Designing a minibinder against ribonuclease VapC

The binder covered a patch of ribonuclease VapC from Planctomycetaceae made up of a short loop, the helices on either side of it and part of another helix. The patch combined positively charged arginines, exposed backbone and a hydrophobic cluster of valine, leucine and tryptophan. All structures and binding effects here were computed rather than measured, and experiments might show otherwise.

Target sequence: MATSGAYLLDTNILVHLIRRSIVGVAIESQFGLASSLNRCVISVVTVGEMYALAKKLNWGGTRQSNLAQLLGQVVWVDISHPDILAAYGDLDDVSSRSGRTMGKNDVWIAATAKVSGATLLTTDGDFDHLHVSHLNRIRIDSRSGQPLP

Starting binder, 66 residues: DETAEIVEKIFDAVEEAVEDIADDLYEEIMEGGDTEEKRELLALLRRILDIINFLWRRFRARRRQQ

Computed backbone of the complex, before any changes:
């Protein structure tokens, strides 16, 4: 079993953690996140996505408070670092040559994973073509919270 | 009082349940399951949340007056 130093959490993972869904509880247990949130990282683009999602879905005060608490416990990674900017260009090119069109925020997240060396936890298959050669990711089944092969 | 605490917990639980349904539906829409019926349901869930929040604010305002 590979030992990871840090996990990069995407938007859907954060939603499950904030909701304390069955999926969120499973993720938290399997990866020891409750005792190590200060070693979990997120991109600042994910912070923006979380704020937009809370508005789009009309989240109430309790859920917004839980969001604020979680965001205060994780480490934010800015996108302005020269290595992340360069990785964005590289990964966008790699994806295009592979016949894949990634959402722009996903390219930023992938660039952050590559530069930081953190293992990306995601429910999304959009990073599959980048997995192992450019970044490490664990794909989580959005229904069970279990890692997919 | 004890009754007010129970009512607060009920509002919170109902709000959370509706939020959970809306979160799941939004994820389905974004993952390629977008239909007009799902978007209409999402709009309805958002309106239900507005009503819940309005009633919750009124409950708290009445409680403070007492």
């Amino acid at each position: 079993m590979a030992t990871s130093g840090a996990y990069l959490l995407d938007t859907n993972i954060l939603v499950h953690l904030i909701r304390r869904s069955i999926v969120g509880v499973a993720i938290e247990s399997q990866f020891g996140l409750a005792s190590s949130l200060n070693r979990c990282v997120i991109s600042v683009v994910t912070v923006g996505e979380m704020y937009a999602l809370a508005k789009k879905l009309n989240w109430g005060g309790t859920r917004q408070s839980n969001l604020a608490q979680l965001l205060g416990q994780v480490v934010w990674v800015d996108i302005s670092h020269p290595d992340i900017l360069a990785a964005y260009g590289d990964l966008d090119d790699v994806s295009s040559r592979s016949g894949r069109t990634m959402g722009k925020n996903d390219v930023w997240i992938a660039a952050t994973a590559k530069v930081s060396g953190a293992t990306l936890l995601t429910t999304d298959g959009d990073f599959d073509h980048l997995h192992v050669s450019h970044l490490n990711r664990i794909r989580i089944d959005s229904r069970s919270g279990q890692p997919l092969p | 009082d004890e009754t007010a605490e129970i009512v607060e917990k009920i509002f919170d639980a109902v709000e959370e349940a509706v939020e959970d349904i809306a979160d799941d539906l939004y994820e389905e829409i974004m993952e390629g399951g977008d239909t007009e019926e799902k978007r209409e349901l999402l709009a309805l869930l958002r309106r239900i949340l507005d009503i819940i929040n309005f009633l919750w604010r009124r409950f708290r305002a009445r409680r403070r007056q007492q």

At the start, the binder's first helix presented a row of acidic side chains to target Arg19 and Arg63, while its second helix lay against target Leu57 and Asn58. Each round applied changes to the best design so far, called the current lead.

In round 1, D23N left a stronger predicted binder. Binder Asp23, on the first helix, had rested against target Val15, Arg19 and Trp59, with a hydrogen bond to Trp59 and a salt bridge to Arg63. Asn23 touched only target Leu57, from which binder Leu42 eased away. Lost contacts do not explain a gain, but a neutral side chain may have been cheaper to bury beside hydrophobic residues. The variant became the current lead.

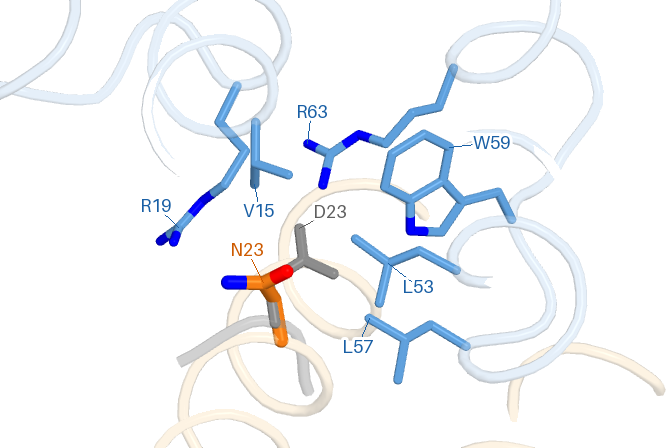
D23N, with the old side chain in gray, the new one in orange, and target residues including Val15, Arg19, Leu57 and Trp59 in blue. These views use one predicted model apiece and draw its polar contacts as dashes; some don't hold up in repeat predictions, and the text doesn't count them.

In round 2, E19A+D24S+R46K left the modelled hold on the target far looser, with no reliable bound pose. Binder Glu19 had contacted target Trp59, Gly60 and Arg63, and binder Asp24 had paired with target Arg19. Binder Arg46 had hydrogen-bonded to the backbone of target Lys55 and Lys56. Both lost acids and lysine's more limited hydrogen bonding could have contributed, and the set was dropped.

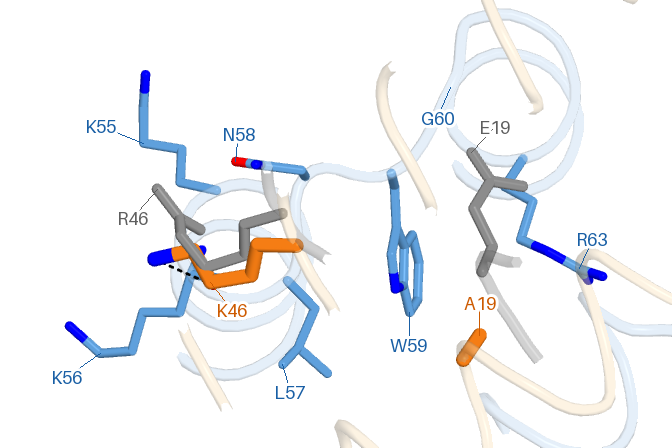
R46K and E19A beside target Lys55 through Gly60 and Arg63.

With V14A+E16N in round 3, predicted binding appeared greatly diminished, and the binder could not be placed with confidence. Binder Glu16 had formed a salt bridge with target Arg63, which a neutral amide cannot do. Binder Val14 had no steady target contact, though trimming it may have weakened the binder's own packing. Neither change was kept.

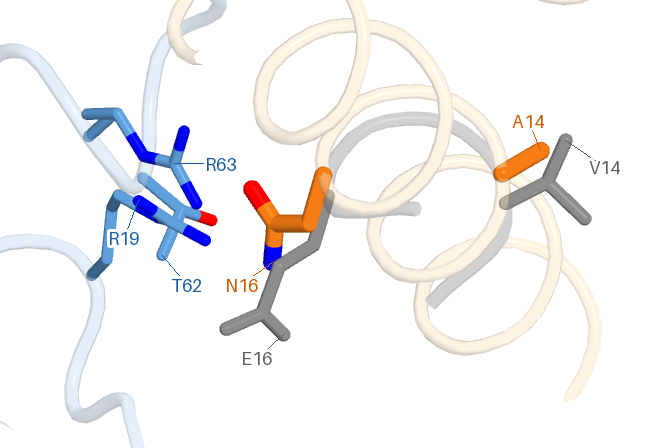
E16N and V14A with target Arg19, Thr62 and Arg63.

The D12T+L42A+L49E variant of round 4 showed sharply reduced computed binding and no dependable pose. Binder Asp12 had hydrogen-bonded to target Thr62, binder Leu42 had grazed target Leu57, and binder Leu49 had leaned on target Asn58. Shrinking one leucine and replacing the other with a charge may have unsettled the second helix, but no change was isolated. The lead stood.

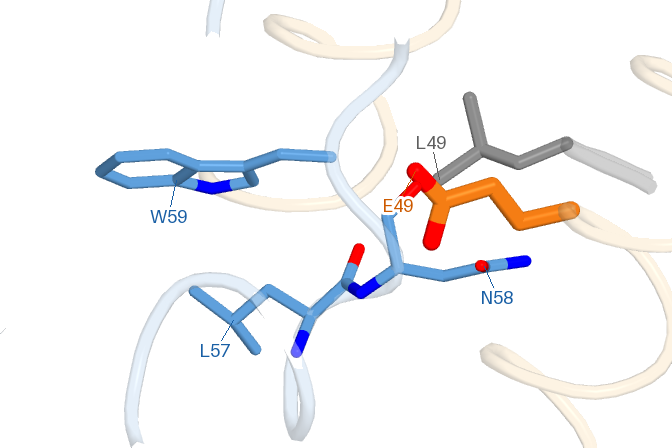
L49E, laid onto the earlier design's pose, near target Leu57, Asn58 and Trp59.

Compared with the current lead, the binder carrying E19R in round 5 showed a large loss of predicted affinity, and its position became uncertain. Binder Glu19 had lain against target Trp59, hydrogen-bonded to the Gly60 backbone and paired with Arg63. A bulky positive side chain would probably have crowded this site and repelled that arginine. The change was discarded.

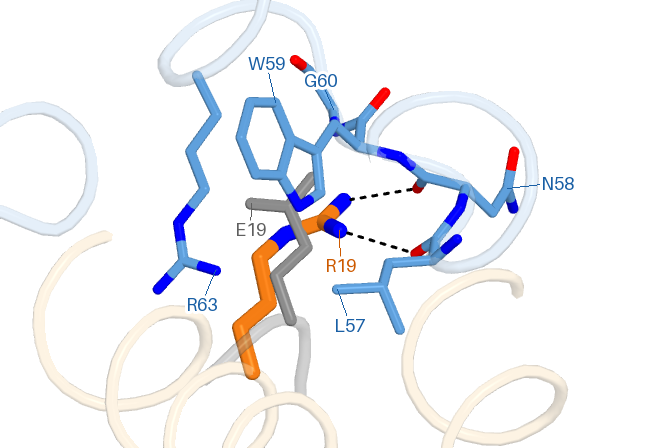
E19R beside target Trp59, Gly60 and Arg63.

In round 6, E19D left a much weaker predicted binder, again without a trustworthy pose. Keeping the negative charge was therefore not enough. Aspartate is one carbon shorter than glutamate and may have held its charge near target Trp59 without reaching Gly60 or Arg63. The lead kept its glutamate.

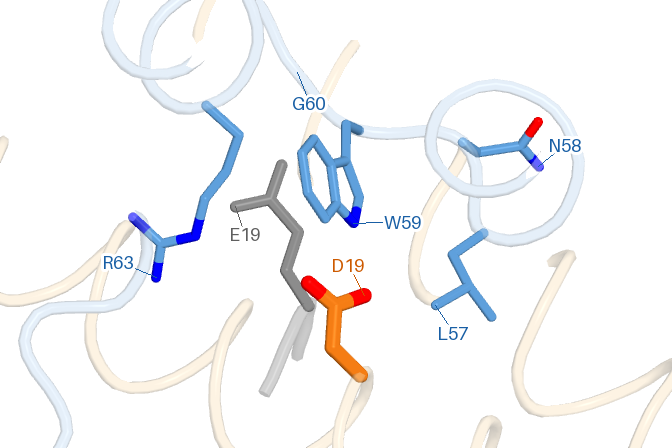
E19D beside target Trp59, Gly60 and Arg63.

In round 7, K9E+N23D+W56R loosened the modelled hold on the target. Binder Asp23 regained its hydrogen bond to target Trp59 and formed salt bridges with Arg19 and Arg63, but polar links elsewhere to target Lys56, Thr62 and Arg63 disappeared. Binder position 9 stayed off the interface, and position 56 had only brushed target Thr62. The result fitted a cost for charge at binder position 23, although the other changes may have mattered. All were dropped.

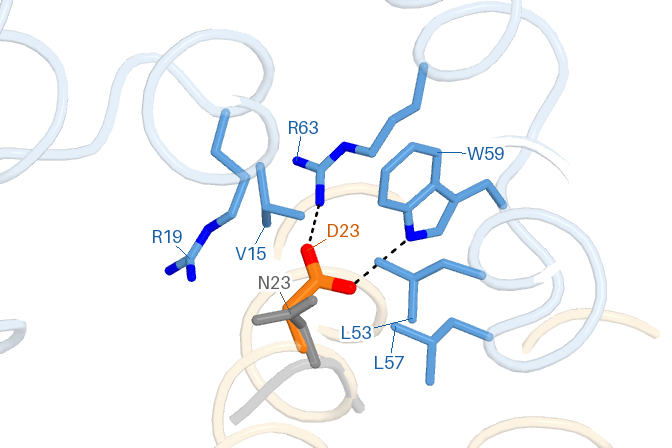
N23D among target Arg19, Leu57, Trp59 and Arg63.

With E27M+L49M in round 8, computed binding appeared severely diminished, and no clear pose emerged. Binder Glu27 had made only glancing contact with target Asn12, while binder Leu49 had sat against target Asn58. Flexible methionine may have supported the loop less well, but these modest contacts hardly explain so large a loss. The lead was unchanged.

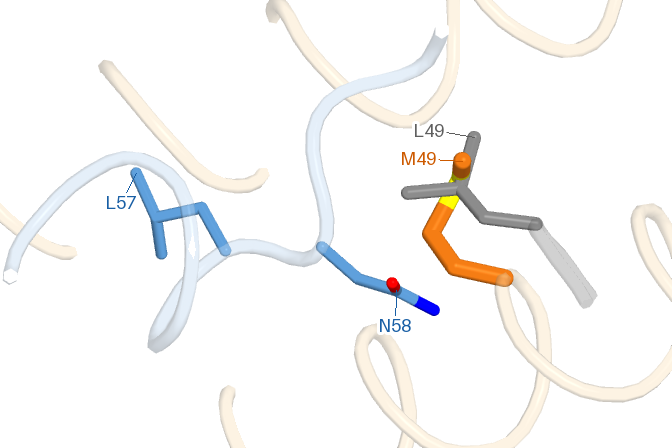
L49M next to target Leu57 and Asn58.

The D12S+E16L+L41K variant of round 9 showed improved predicted binding and became the current lead. Binder Ser12 kept the hydrogen bond to target Thr62. Binder Leu16 gave up a salt bridge with target Arg63 and instead packed against that residue and Thr62, while binder position 41 remained off the interface. Threonine's methyl group and arginine's carbon chain both offer nonpolar surface, so leucine plausibly helped, though the gain belonged to the whole set.

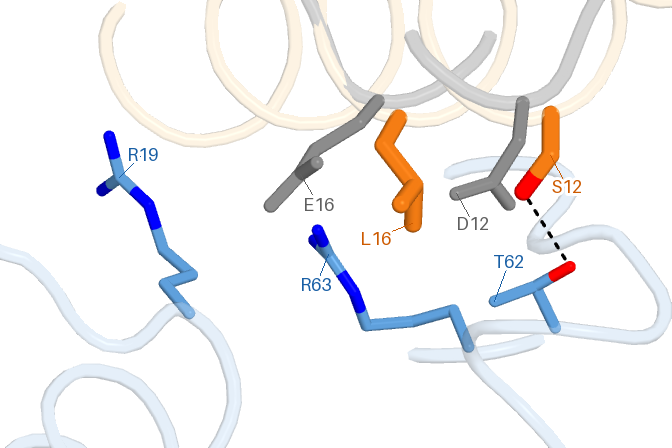
E16L and D12S with target Arg19, Thr62 and Arg63.

Against that lead, the binder carrying N23I+N53D in round 10 showed a gain in expected affinity, and both changes were carried forward. Where binder Asn23 had reached only target Leu57, Ile23 nestled among target Val15, Arg19, Leu57 and Trp59. Binder position 53 made no steady contact before or after. Filling the hydrophobic cluster was the likelier cause, although N23I was not tested alone.

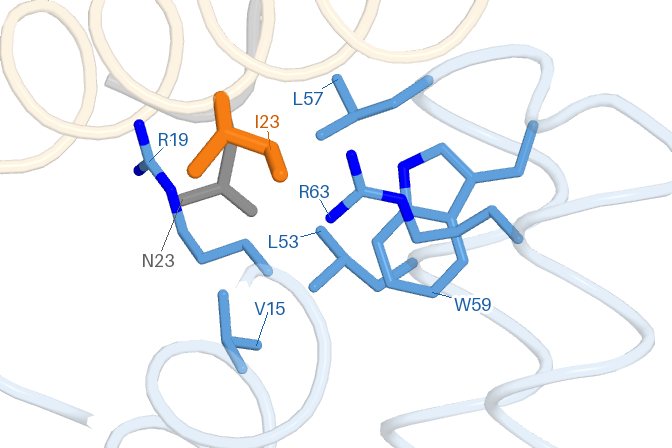
N23I among target Val15, Arg19, Leu57 and Trp59.

In round 11, E19S+L49I+D50S left a stronger predicted binder, which took over as the lead. Binder Ser19 hydrogen-bonded to target Trp59, giving up glutamate's links to Gly60 and Arg63. Binder Ile49 and Ser50 preserved the packing and the hydrogen bond at target Asn58. Meanwhile, binder Glu15 newly engaged target Thr62 and the backbone of Gly61 and Arg63. A small, neutral serine may have let the loop settle against this other glutamate, compensating in a way earlier replacements at binder position 19 had not. The accompanying changes could also have helped.

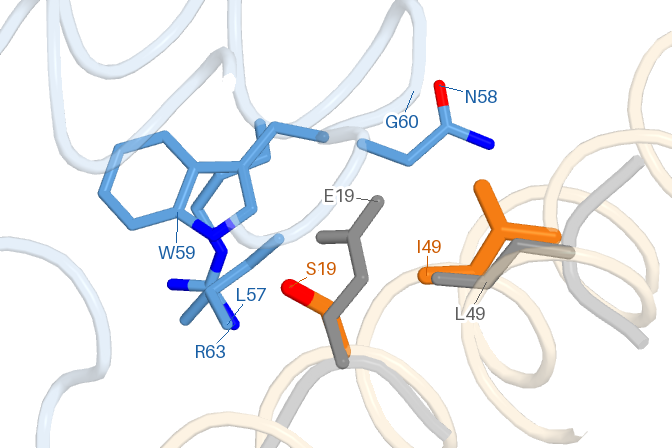
E19S and L49I along target Leu57 through Gly60 and Arg63.

In round 12, F59H left the computed hold looser and was not kept. Neither side chain at binder position 59 contacted the target steadily. Binder Ile49 lost its contact with target Asn58, although new contacts formed at target Gly60, Gly61 and Thr62. The effect was presumably indirect, perhaps through altered packing between the binder's helices.

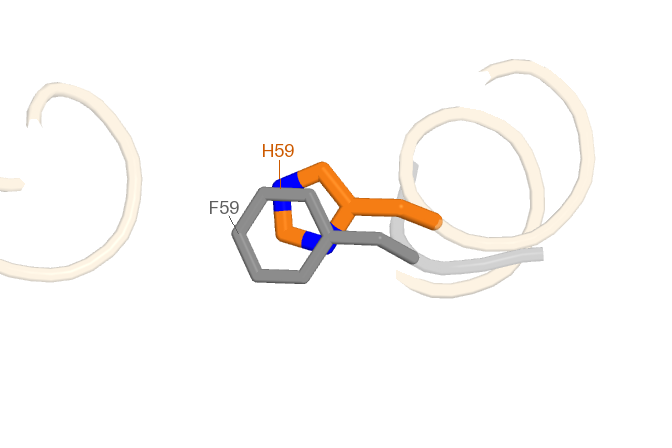
F59H, with no target residue close enough to be drawn.

With S12T+S19I+I23T in round 13, predicted binding appeared strongly diminished, leaving no credible pose. Binder Ser12 and Ser19 had hydrogen-bonded to target Thr62 and Trp59, respectively. Isoleucine at binder position 19 could not keep its bond, and threonine at position 23 offered the hydrophobic cluster less nonpolar surface. Either could have hurt, and the set was discarded.

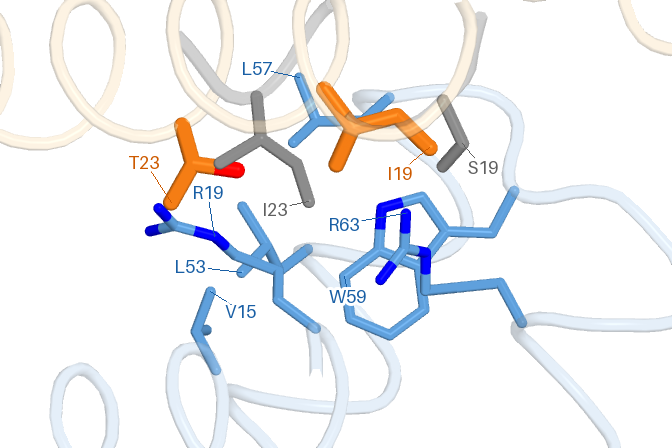
I23T and S19I with target Val15, Arg19, Leu57 and Trp59.

The T3I+V7I+I21A variant of round 14 showed essentially unchanged modelled binding. None of these binder positions had a steady target contact in either form. A hydrogen bond from binder Tyr26 to target Lys56 appeared without evident benefit, and the current lead was retained.

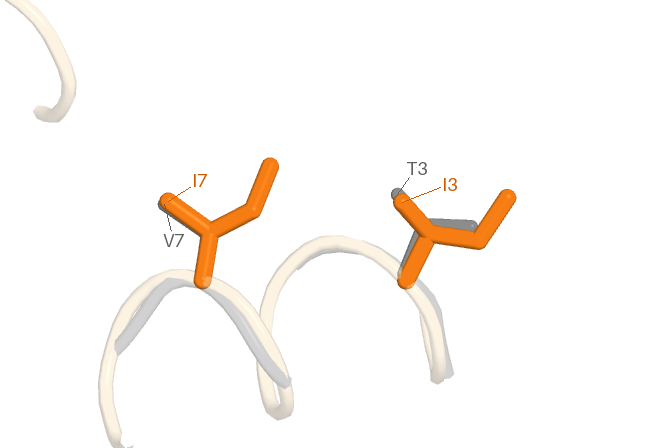
T3I and V7I, with no target residue near enough to be shown.

Relative to the current lead, the binder carrying D20E in round 15 showed a large loss of predicted affinity and could not be reliably positioned. Binder Asp20 had lain against target Arg19 and formed salt bridges with both Arg19 and Arg63. Since glutamate kept the charge, its extra length probably spoiled the fit between the arginines. The aspartate stayed.

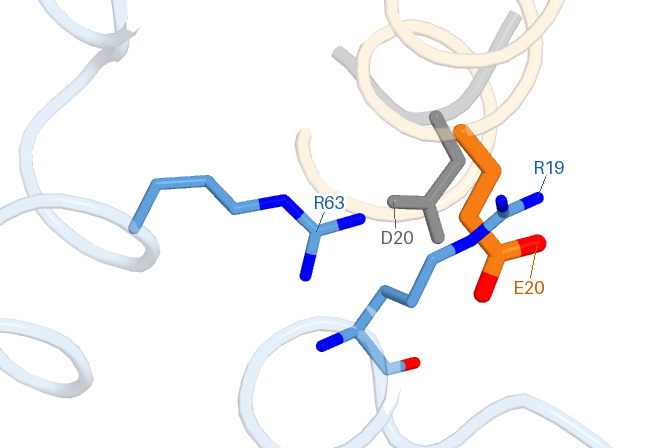
D20E with target Arg19 and Arg63.

In round 16, L16V left a weaker predicted binder and was dropped. Binder Val16 still touched target Thr62 and Arg63, but the hydrogen bond from its backbone to Arg63 was gone. Valine is shorter than leucine and less suited to a helix, which may have shifted the local geometry.

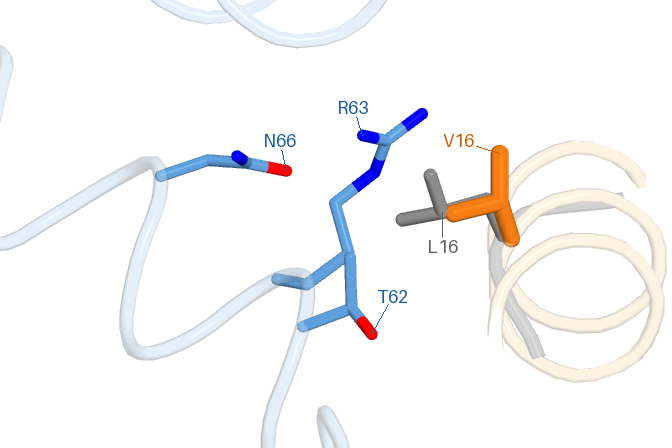
L16V near target Thr62, Arg63 and Asn66.

In round 17, E2R+I10A loosened the expected hold, so the lead stood. Neither binder position contacted the target steadily before or after, and the contacts did not explain the loss.

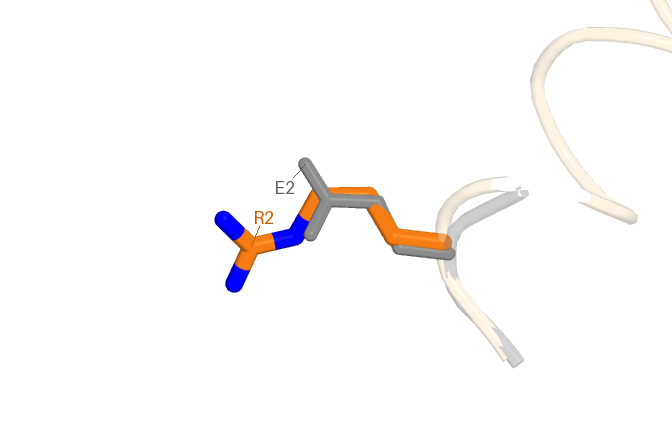
E2R, with no target residue close enough to appear.

With R46Y in round 18, computed binding appeared greatly diminished, and no convincing pose remained. Binder Arg46 had hydrogen-bonded to the backbone of target Lys56, lain along Leu57 and Asn58, and bonded to Asn58 through its own backbone. A rigid aromatic ring probably could not reproduce that reach and hydrogen bonding. The arginine was retained.

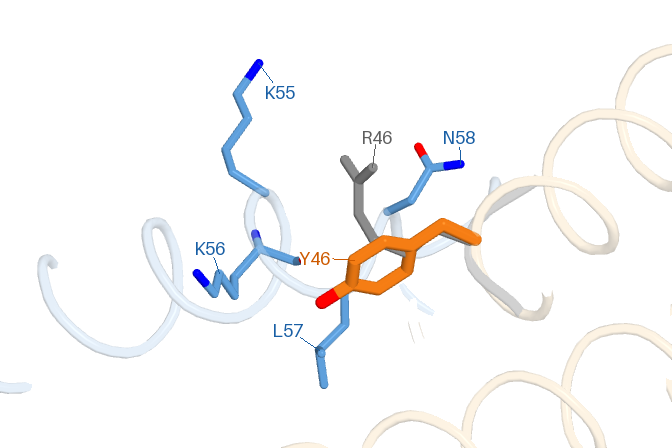
R46Y, laid onto the earlier design's pose, beside target Lys55 through Asn58.

The best design overall was the lead from round 11, which differed from the start by D12S+E16L+E19S+D23I+L41K+L49I+D50S+N53D. It was predicted to bind far better than the starting design, with a confidently modelled interface.

Final binder: DETAEIVEKIFSAVELAVSDIAIDLYEEIMEGGDTEEKREKLALLRRIISIIDFLWRRFRARRRQQ

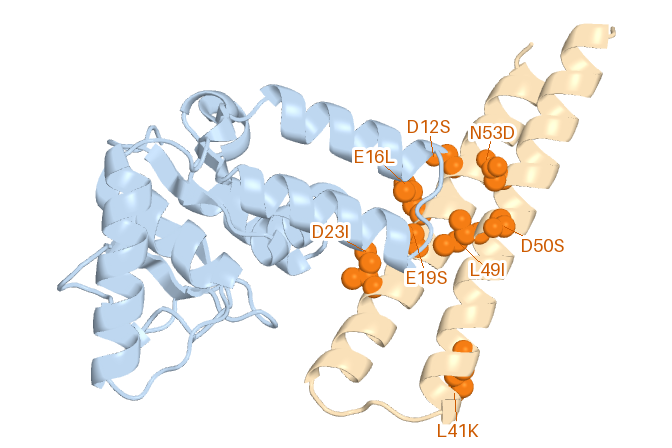
The final complex, with the target in pale blue, the binder in pale orange and side chains that differ from the start as orange spheres.

On the binder's first helix, the predictions favored a mix of nonpolar packing and well-placed acids. Binder Ile23 filled the cluster around target Val15, Leu57 and Trp59, binder Tyr26 covered target Leu53, Lys56 and Leu57, and binder Leu16 lay across target Thr62 and Arg63. Binder Asp20 bridged target Arg19 and Arg63, supported by binder Asp24 at the former. Small hydroxyl side chains suited binder positions 12 and 19, with binder Glu15 bonding to the target's backbone. On the second helix, the favored design held target Lys56 through Asn58 using Arg46, aliphatic residues at positions 42 and 49, and a hydrogen-bonding side chain at 50. Several of these preferences rested on combined changes or on contacts alone.

The clearest things to avoid in the binder, each predicted from a single change, were aspartate at 23, arginine or aspartate at 19, a longer acid at 20, valine at 16 and tyrosine at 46. Hydrophobic residues away from the interface also called for care, since replacing binder Phe59 with histidine was enough to lower predicted binding.